# Redesigning a Minibinder for a Streptomyces Glyoxalase-Family Protein, Swap by Swap

The target is a glyoxalase/bleomycin resistance protein/dioxygenase from Streptomyces.

Target sequence: MARMETNRADDIGGGCGADEEVIPVLRVADAAVAVAWYARLGFVQQWEHRFEPGLPVFTEVARGRVRLFLSEHMGDARPDTLVHLRVTDLDAVAAEFGAEPEEQPWGRETELRDPDGNRLRVGSVDG

Starting minibinder, 63 residues: YRELLRELGELVKRILRAESDVSIASLVVQHYRAKHDPNPGSPRAIRRLRRAVEEARRILASL

Structure prediction before any mutation:
């Protein structure tokens, strides 16, 4: 008999509902600048699309199963969007940005702001 | 399939040039996915692309 692999009580994403996702759309002024900033958070650009020179760029960045759309088009998203992100390497992220995670009732987290003012509250998957 | 894909691209460009605040991120995603679809011309792929074209036409008509 195969052993159950979802035996951790704190594993919220443990297989149940795993094919469903939410992909936030964030407003950015310059996709190339934003992609470079999100790369410091471990996101990797998956694709980008510009219909022609002078028109807005649309792009996806991903970190593991976490996907974000970044849009230069004002109609796609409002600036100053808040996103909570849970990562496996909070201390490394904090060190990269020179941040000190703060203790919250749900665990340690730090708030980062991207170049366009979008806020990411980054915490640990453990906590 | 190629004709629908070309039409979607042109419609989205027209929407973008109109400088409206209408969201078109989903159409951009659909255009990109259709351009890179592993089974272009399948009935499912054609239905998705046709719906995207219809939505783009609807948006343009409302501008």
């Amino acid at each position: 008999m195969a052993r159950m692999e979802t035996n951790r009580a704190d594993d919220i994403g443990g297989g149940c509902g795993a094919d469903e996702e939410v992909i936030p759309v964030l407003r950015v002024a310059d996709a190339a600048v934003a992609v470079a900033w999100y790369a410091r958070l471990g996101f990797v650009q998956q694709w980008e699309h510009r219909f022609e020179p002078g028109l807005p760029v649309f792009t996806e960045v991903a970190r593991g199963r976490v996907r974000l759309f970044l849009s230069e088009h004002m109609g796609d998203a409002r600036p100053d969007t808040l996103v909570h992100l849970r990562v496996t390497d909070l201390d490394a992220v904090a060190a990269e940005f020179g941040a000190e995670p703060e203790e919250q009732p749900w665990g340690r987290e730090t708030e980062l702001r991207d170049p366009d003012g979008n806020r990411l509250r980054v915490g640990s998957v453990d906590g | 399939y190629r004709e629908l894909l070309r039409e979607l691209g042109e419609l989205v460009k027209r929407i973008l040039r109109a400088e409206s605040d209408v969201s078109i991120a989903s159409l951009v995603v659909q255009h990109y996915r259709a351009k890179h679809d592993p089974n272009p011309g399948s009935p499912r792929a054609i239905r998705r692309l046709r719906r995207a074209v219809e939505e783009a036409r609807r948006i343009l008509a409302s501008l």

Every structure and every outcome below is computed; none has been measured in a laboratory.

1. Trial 1 makes two swaps in the starting design, which serves as the first reference: I24→F and A25→Q. Together they are expected to hurt. I24, in the loop between the binder's helices, packs on the target's F58 and H73, while A25 opens helix 2 against the target's D76. The backbones of both also hydrogen-bond to D76. The variant's pose is too uncertain to show what replaces these contacts. Both new side chains are larger, so crowding is a possible cause. The reference stays.

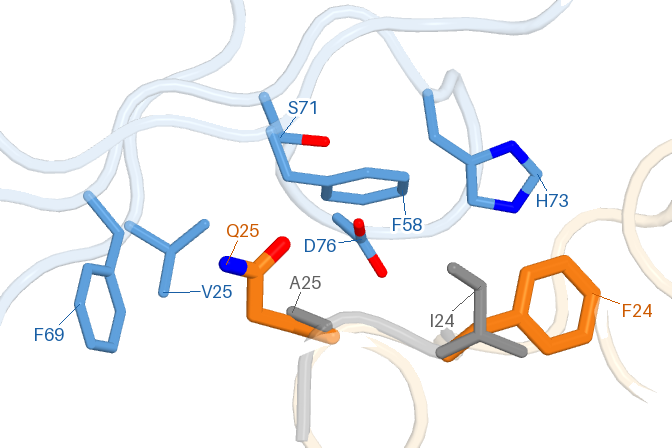
The swaps I24→F and A25→Q near the target's F58, H73 and D76, with old side chains in gray, new ones in orange and target residues in blue. Here and below, any dashes link polar atoms that lie close in one sampled model; the text follows the consensus of the predictions, so the two can differ.

2. Trial 2 pairs V12→W in helix 1 with S20→N in the loop, and the variant is a poorer predicted binder. In the reference, V12 packs on the target's F51, and S20 makes only glancing contact with H73. The model cannot place the new version reliably, so its contacts are unknown. Tryptophan is far bulkier than valine and may not fit the space beside F51. The starting design remains the reference.

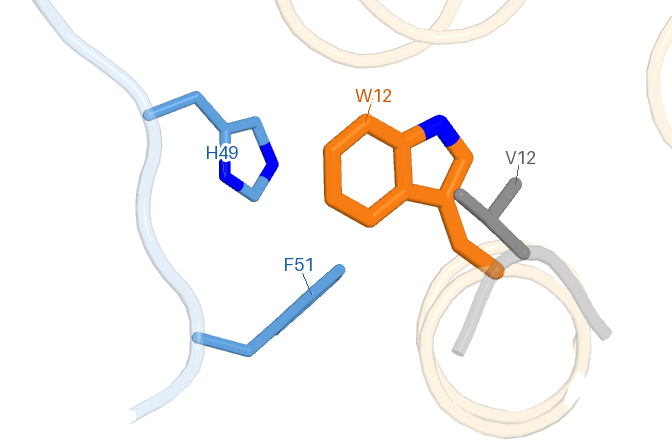
The swap V12→W beside the target's F51 and H49.

3. Trial 3 combines V12→I, K13→F and S23→N, a set disfavored by the calculation. V12 and K13 lie on helix 1, where both pack on the target's F51; K13 also reaches E52 and L55. S23, in the loop, hydrogen-bonds to D76 and, backbone to backbone, to G75. No trustworthy pose emerges for the variant. K13→F removes a positive charge near the acidic E52, which may matter, but three swaps moved at once. None is kept.

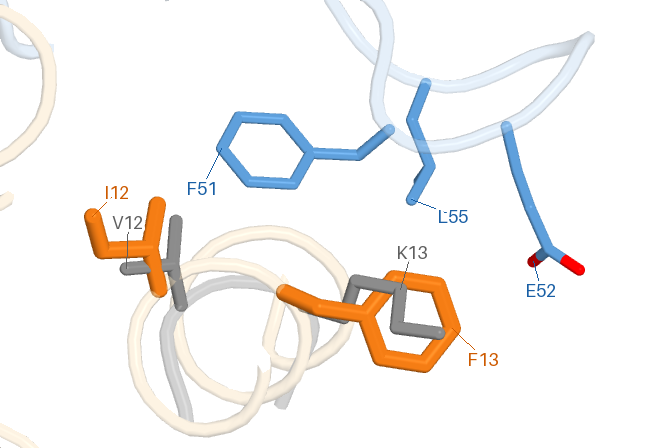
The swaps V12→I and K13→F near the target's F51, E52 and L55.

4. Trial 4 tries D21→G in the loop and A25→T at the start of helix 2. The calculation sees essentially no change. Residue 21 only grazes the target's G75 before and after. At position 25 the backbone hydrogen bond to D76 survives, and threonine adds a side-chain hydrogen bond to D76 plus packing on F69. Threonine is still small and can hydrogen-bond, which probably explains why it is tolerated here. With no predicted gain, the reference is unchanged.

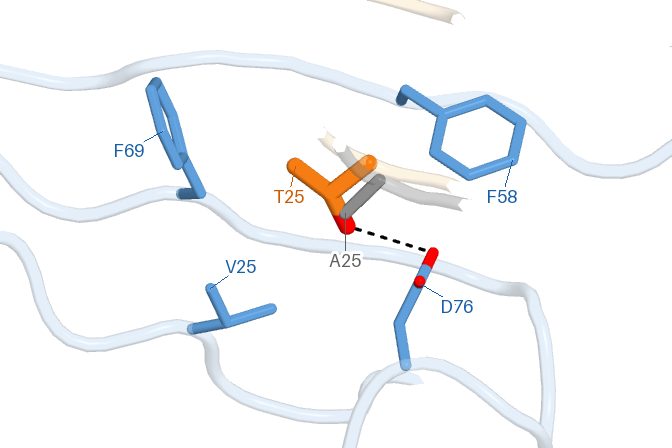
The swap A25→T near the target's D76, F69 and F58.

5. Trial 5 swaps L16→F in helix 1 and A25→W in helix 2, and it is expected to be a weaker binder. L16 sits among the target's L55, P56, F58 and H73, a largely hydrophobic group, while A25 rests against D76. The new arrangement is not predicted with confidence. Both replacements are hydrophobic, so lost greasiness is an unlikely cause; their added size is a likelier one. The starting design carries on.

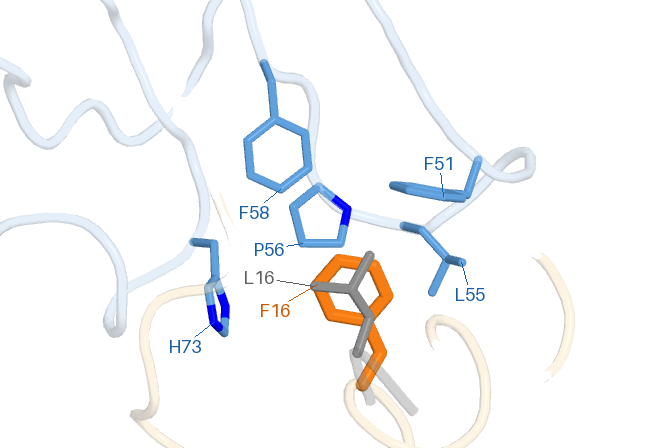
The swap L16→F among the target's L55, P56, F58 and H73.

6. Trial 6 brings G9→V and V12→N in helix 1 together with Y32→G in helix 2. This variant is a poorer predicted binder. G9 just brushes the target's F51, V12 packs on it, and Y32 packs on W47. How the altered binder would sit is unclear. Glycine has no side chain to lay against W47, and that loss may contribute, though the trial cannot separate it from the other two swaps. All three are dropped.

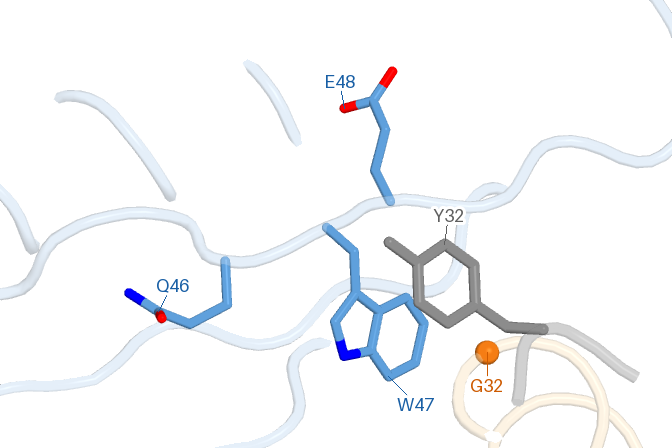
The swap Y32→G beside the target's W47 and its neighbors Q46 and E48.

7. Trial 7 makes L16→A in helix 1, with A25→V and Y32→R in helix 2, and is predicted to bind about as well as the reference. A16 keeps only light contact with the target's L55 and P56, losing F58 and H73. V25, however, now packs on F58, F69, D76 and the target's own V25, and R32 still packs on W47. The unchanged H31 loses its contacts with H49 and F51, while R17 gains packing on L55. New contacts at position 25 may offset the losses elsewhere. The reference holds.

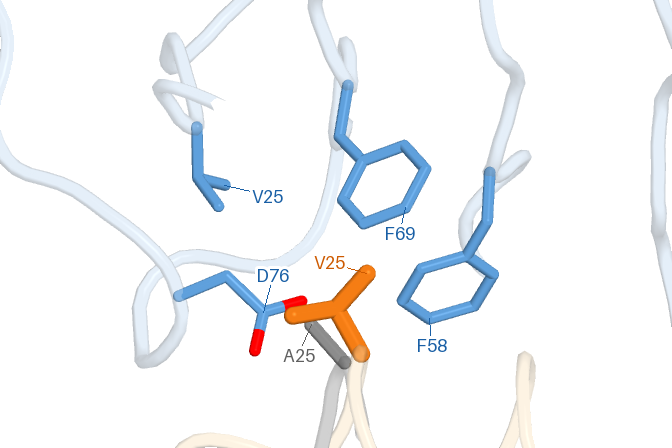
The swap A25→V near the target's V25, F58, F69 and D76.

8. Trial 8 swaps V12→L and L16→A in helix 1 and S20→L in the loop, and the calculation disfavors the result. V12 packs on the target's F51, L16 covers L55, P56, F58 and H73, and S20 touches H73 only lightly. The prediction gives no dependable view of the new contacts. Alanine is much smaller than leucine and may leave that patch thinly covered, although L16→A was tolerated in the company of trial 7. The starting design is still the reference.

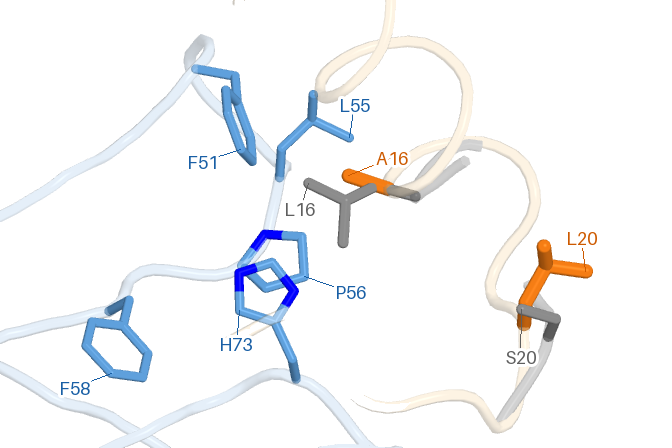
The swaps L16→A and S20→L near the target's L55, P56, F58 and H73.

9. Trial 9 changes two neighboring loop residues, D21→L and V22→R, and is expected to hurt. D21 hardly contacts the target's G75, whereas V22 hydrogen-bonds to H73 through its backbone. A side-chain swap does not delete a backbone group, so the loss of that bond cannot be assumed. The variant's placement is uncertain, and the contacts give no clear cause. Neither swap is carried forward.

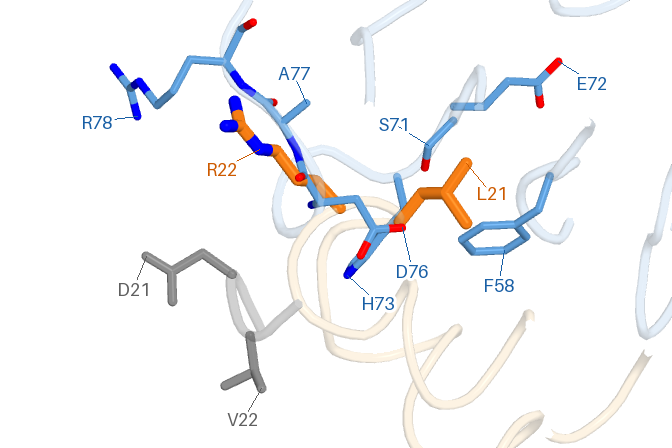
The swaps D21→L and V22→R laid onto the earlier design's pose, near the target's H73 and D76.

10. Trial 10 introduces K13→R and R17→H in helix 1 and I24→K in the loop. It is expected to be a much weaker binder. K13 packs on the target's F51, E52 and L55, R17 forms a salt bridge with E52, and I24 packs on F58 and H73. The model offers no firm pose. Histidine is mostly uncharged at neutral pH, so it may be a poor substitute for arginine opposite E52. The reference is untouched.

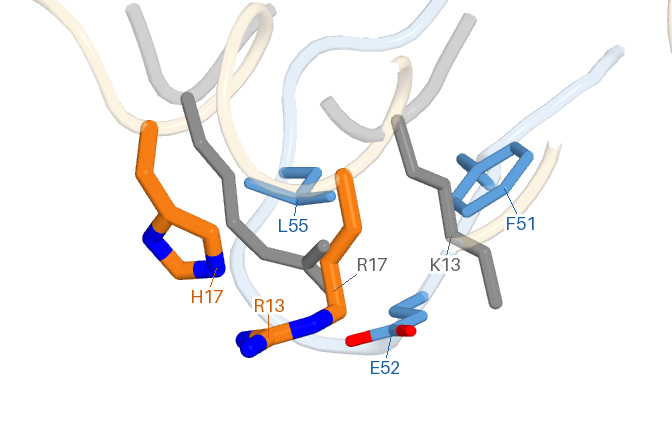
The swaps K13→R and R17→H near the target's E52, F51 and L55.

11. Trial 11 sets V22→E in the loop beside H31→Y and R33→M in helix 2, and the calculation disfavors the set strongly. V22 offers a backbone hydrogen bond to the target's H73. H31 hydrogen-bonds to H49 and packs on F51, while R33 has no lasting contact. Where the new side chains would settle is unknown. The loop runs close to the acidic D76, so glutamate's negative charge may be unwelcome. The starting design stays in place.

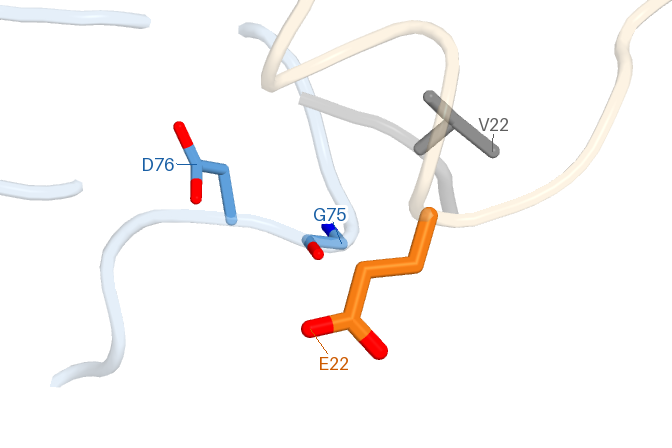
The swap V22→E near the target's G75 and D76.

12. Trial 12 combines D21→W and S23→Q in the loop with R33→P in helix 2, and is a far poorer predicted binder. S23 holds hydrogen bonds to the target's G75 and D76, D21 makes slight contact with G75, and R33 touches nothing steadily. Again the pose cannot be trusted. Proline tends to disrupt helices, so R33→P could do harm even without a contact of its own. None of the three is kept.

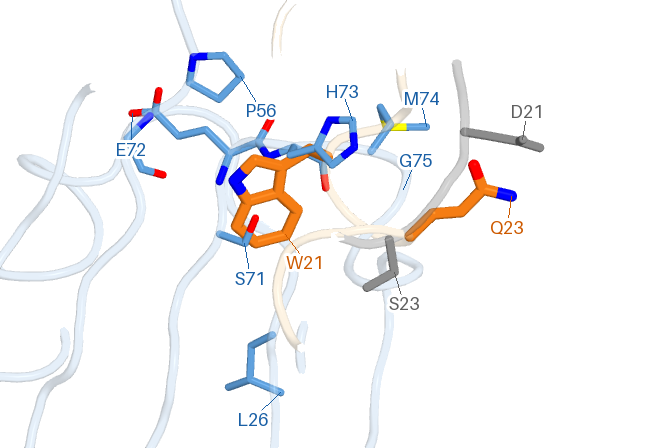
The swaps D21→W and S23→Q laid onto the earlier design's pose, near the target's H73, M74 and G75.

13. Trial 13 makes G9→A in helix 1 and R33→M in helix 2, and is expected to help by a large margin. G9 barely met the target's F51; A9 packs on it. Residue 33 has no steady contact either way. Elsewhere, A25 and V29 gain packing on F58 as L16 and I24 lose theirs. Alanine's small added side chain may give F51 a better surface, but the pair was never split. Both swaps enter the new reference.

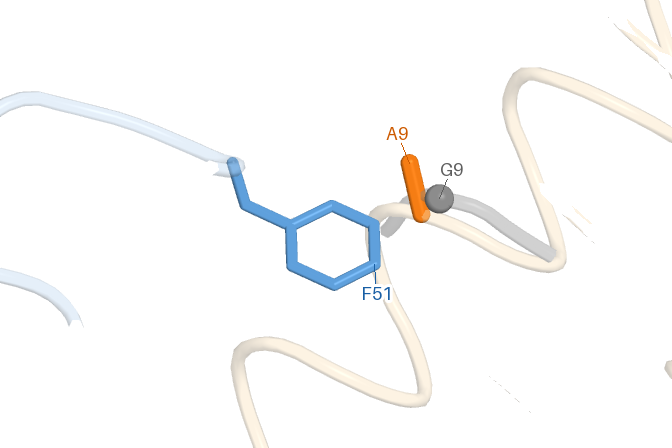
The swap G9→A beside the target's F51.

14. Trial 14 places histidine at two positions, L16→H in helix 1 and Y32→H in helix 2, and is expected to be a far weaker binder. L16 packs on the target's F51, L55, P56 and H73; H16 keeps only P56. Y32 packs on W47 and H49; H32 keeps only W47. Histidine is more polar than leucine, which probably suits the greasy surroundings of position 16 poorly. The trial 13 design remains the reference.

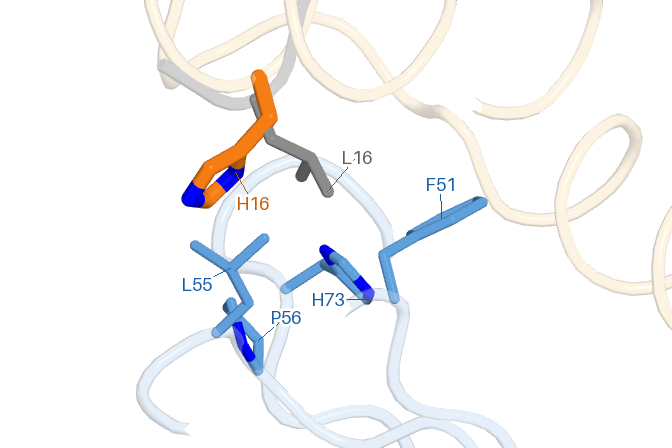
The swap L16→H near the target's F51, L55, P56 and H73.

15. Trial 15 swaps E19→G in the loop and, in helix 2, V28→T and M33→R, the last restoring the starting residue. The calculation favors the combination. G19 skims the target's M74 just as E19 did. T28 keeps V28's packing on H49 and F58 and adds F51, while residue 33 still lacks a steady contact. Threonine is close to valine in size, which may be why the packing survives. That explains tolerance better than it explains the gain. All three swaps join the reference.

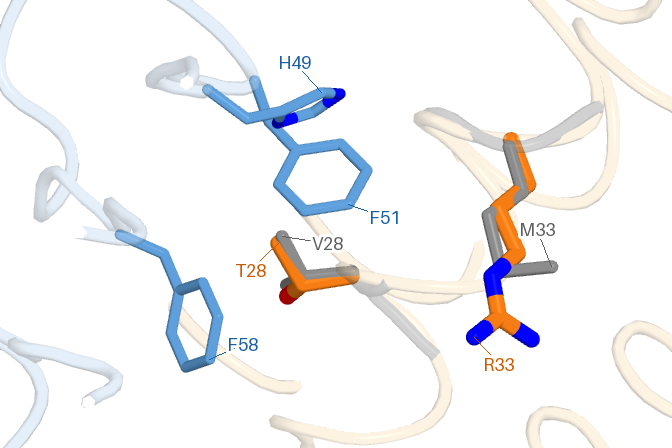
The swaps V28→T and M33→R near the target's H49, F51 and F58.

16. Trial 16 tests A25→K and V29→I, both in helix 2, and the result is a poorer predicted binder. K25 retains packing on the target's F58 and the backbone hydrogen bond to D76. I29, by contrast, loses F58 and F69 and scarcely meets W47. Farther away, R17's salt bridge with E52 disappears and the binder's E10 comes near that same residue. Two negative charges close together should repel, a plausible part of the loss. The trial 15 design stays.

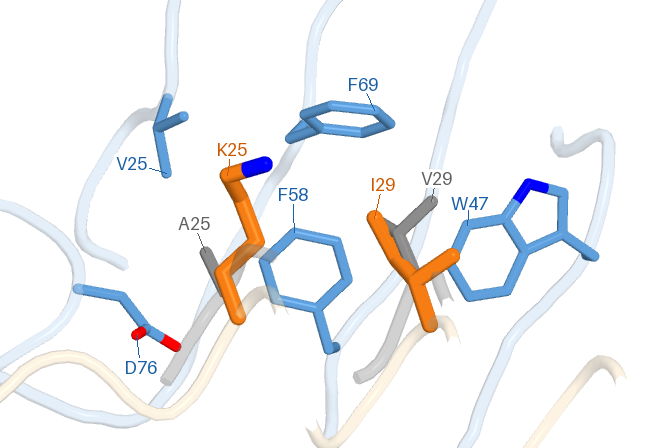
The swaps A25→K and V29→I near the target's W47, F58, F69 and D76.

17. Trial 17 brings H31→Y in helix 2 and N39→R in a loop, and it is a better predicted binder. Y31 gives up H31's hydrogen bond to the target's H49 but still packs on H49 and F51. Residue 39 has no steady contact before or after, and Y32 loses its packing on H49. Tyrosine's larger aromatic ring may suit the aromatic F51, though N39→R could also contribute. Both swaps are carried forward.

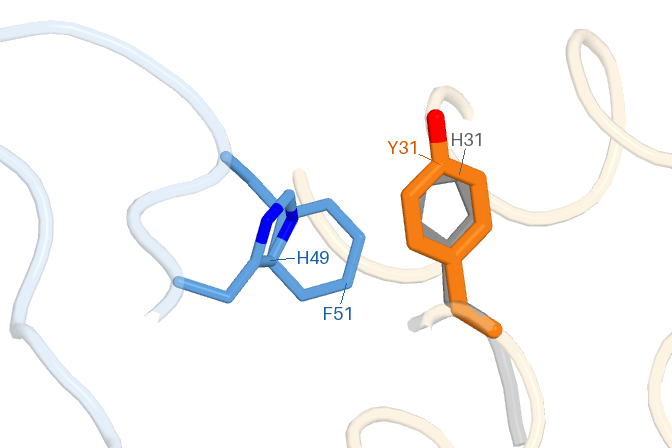
The swap H31→Y beside the target's H49 and F51.

18. Trial 18 swaps R17→K in helix 1 and A25→K in helix 2, and is expected to hurt. K17 preserves the salt bridge with the target's E52, as its positive charge allows. K25 keeps F58, D76 and the backbone hydrogen bond, and adds packing on the target's V25. The one recorded loss is S23's backbone hydrogen bond to G75, which may matter, but the contacts do not fully account for the result. The reference does not move.

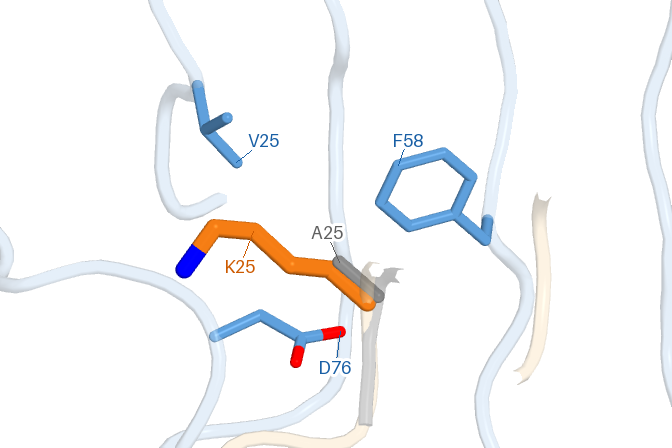
The swap A25→K near the target's V25, F58 and D76.

19. Trial 19 puts A9→W in helix 1 with A25→H and Y32→V in helix 2, and is strongly disfavored by the calculation. W9 still packs on the target's F51 and adds a hydrogen bond to its backbone. H25 loses F58 but gains V25, and V32 packs on both W47 and H49. K13 trades packing on F51 for a salt bridge with E52, L16 gains F51 and F58, and V29 loses F58. With so many contacts gained, the list does not explain the size of the drop. The trial 17 design is kept.

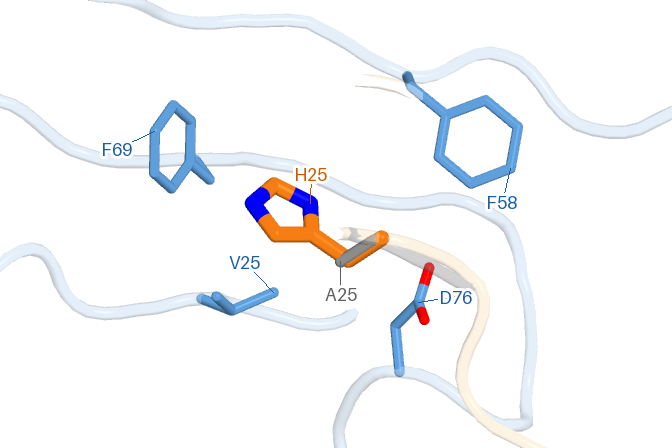
The swap A25→H near the target's V25, F58, F69 and D76.

The overall best is therefore the trial 17 design, which differs from the start by G9→A, E19→G, V28→T, H31→Y and N39→R. It is expected to be a far stronger binder than the starting design.

Final design: YRELLRELAELVKRILRAGSDVSIASLTVQYYRAKHDPRPGSPRAIRRLRRAVEEARRILASL

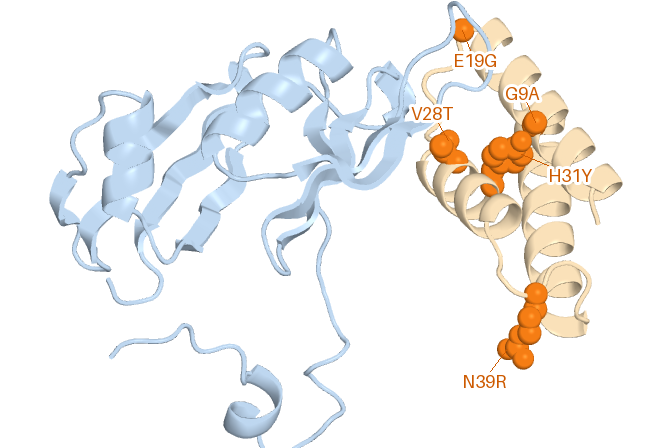
The whole final complex, with the target in pale blue, the binder in pale orange and the side chains that differ from the start as orange spheres.

## What this target wants from a binder

The predictions favor a helix 1 that lays small and medium hydrophobic side chains against the target's F51, L55 and P56. Alanine at 9 belongs to the most improved combination, while sets with valine or tryptophan there fare worse. Valine at 12 outlasts every set that replaced it. Leucine at 16 is the safest choice: alanine gave mixed results, and sets with phenylalanine or histidine lost. Beside them, a positive charge at 17 suits E52, and lysine at 13 was never improved upon.

In the loop, V22, S23 and I24 bond to H73, G75 and D76, and every set that altered them is predicted to be worse. At 25, small residues are favored: threonine and valine are tolerated, whereas sets with glutamine, tryptophan, lysine or histidine lose.

On helix 2, threonine at 28, valine at 29 and tyrosine at 31 and 32 cover W47, H49, F51, F58 and F69. Tyrosine at 31 also appeared in a losing set, so its value may depend on its partners. Residue 33 is unsettled: methionine and arginine each arrived in an improved set, and the final arginine sits near the target's like-charged R67.

What to avoid is bulk at 25, loss of positive charge at 17, and casual changes to the loop. Because every trial combined swaps, these are leanings rather than proven single-residue effects.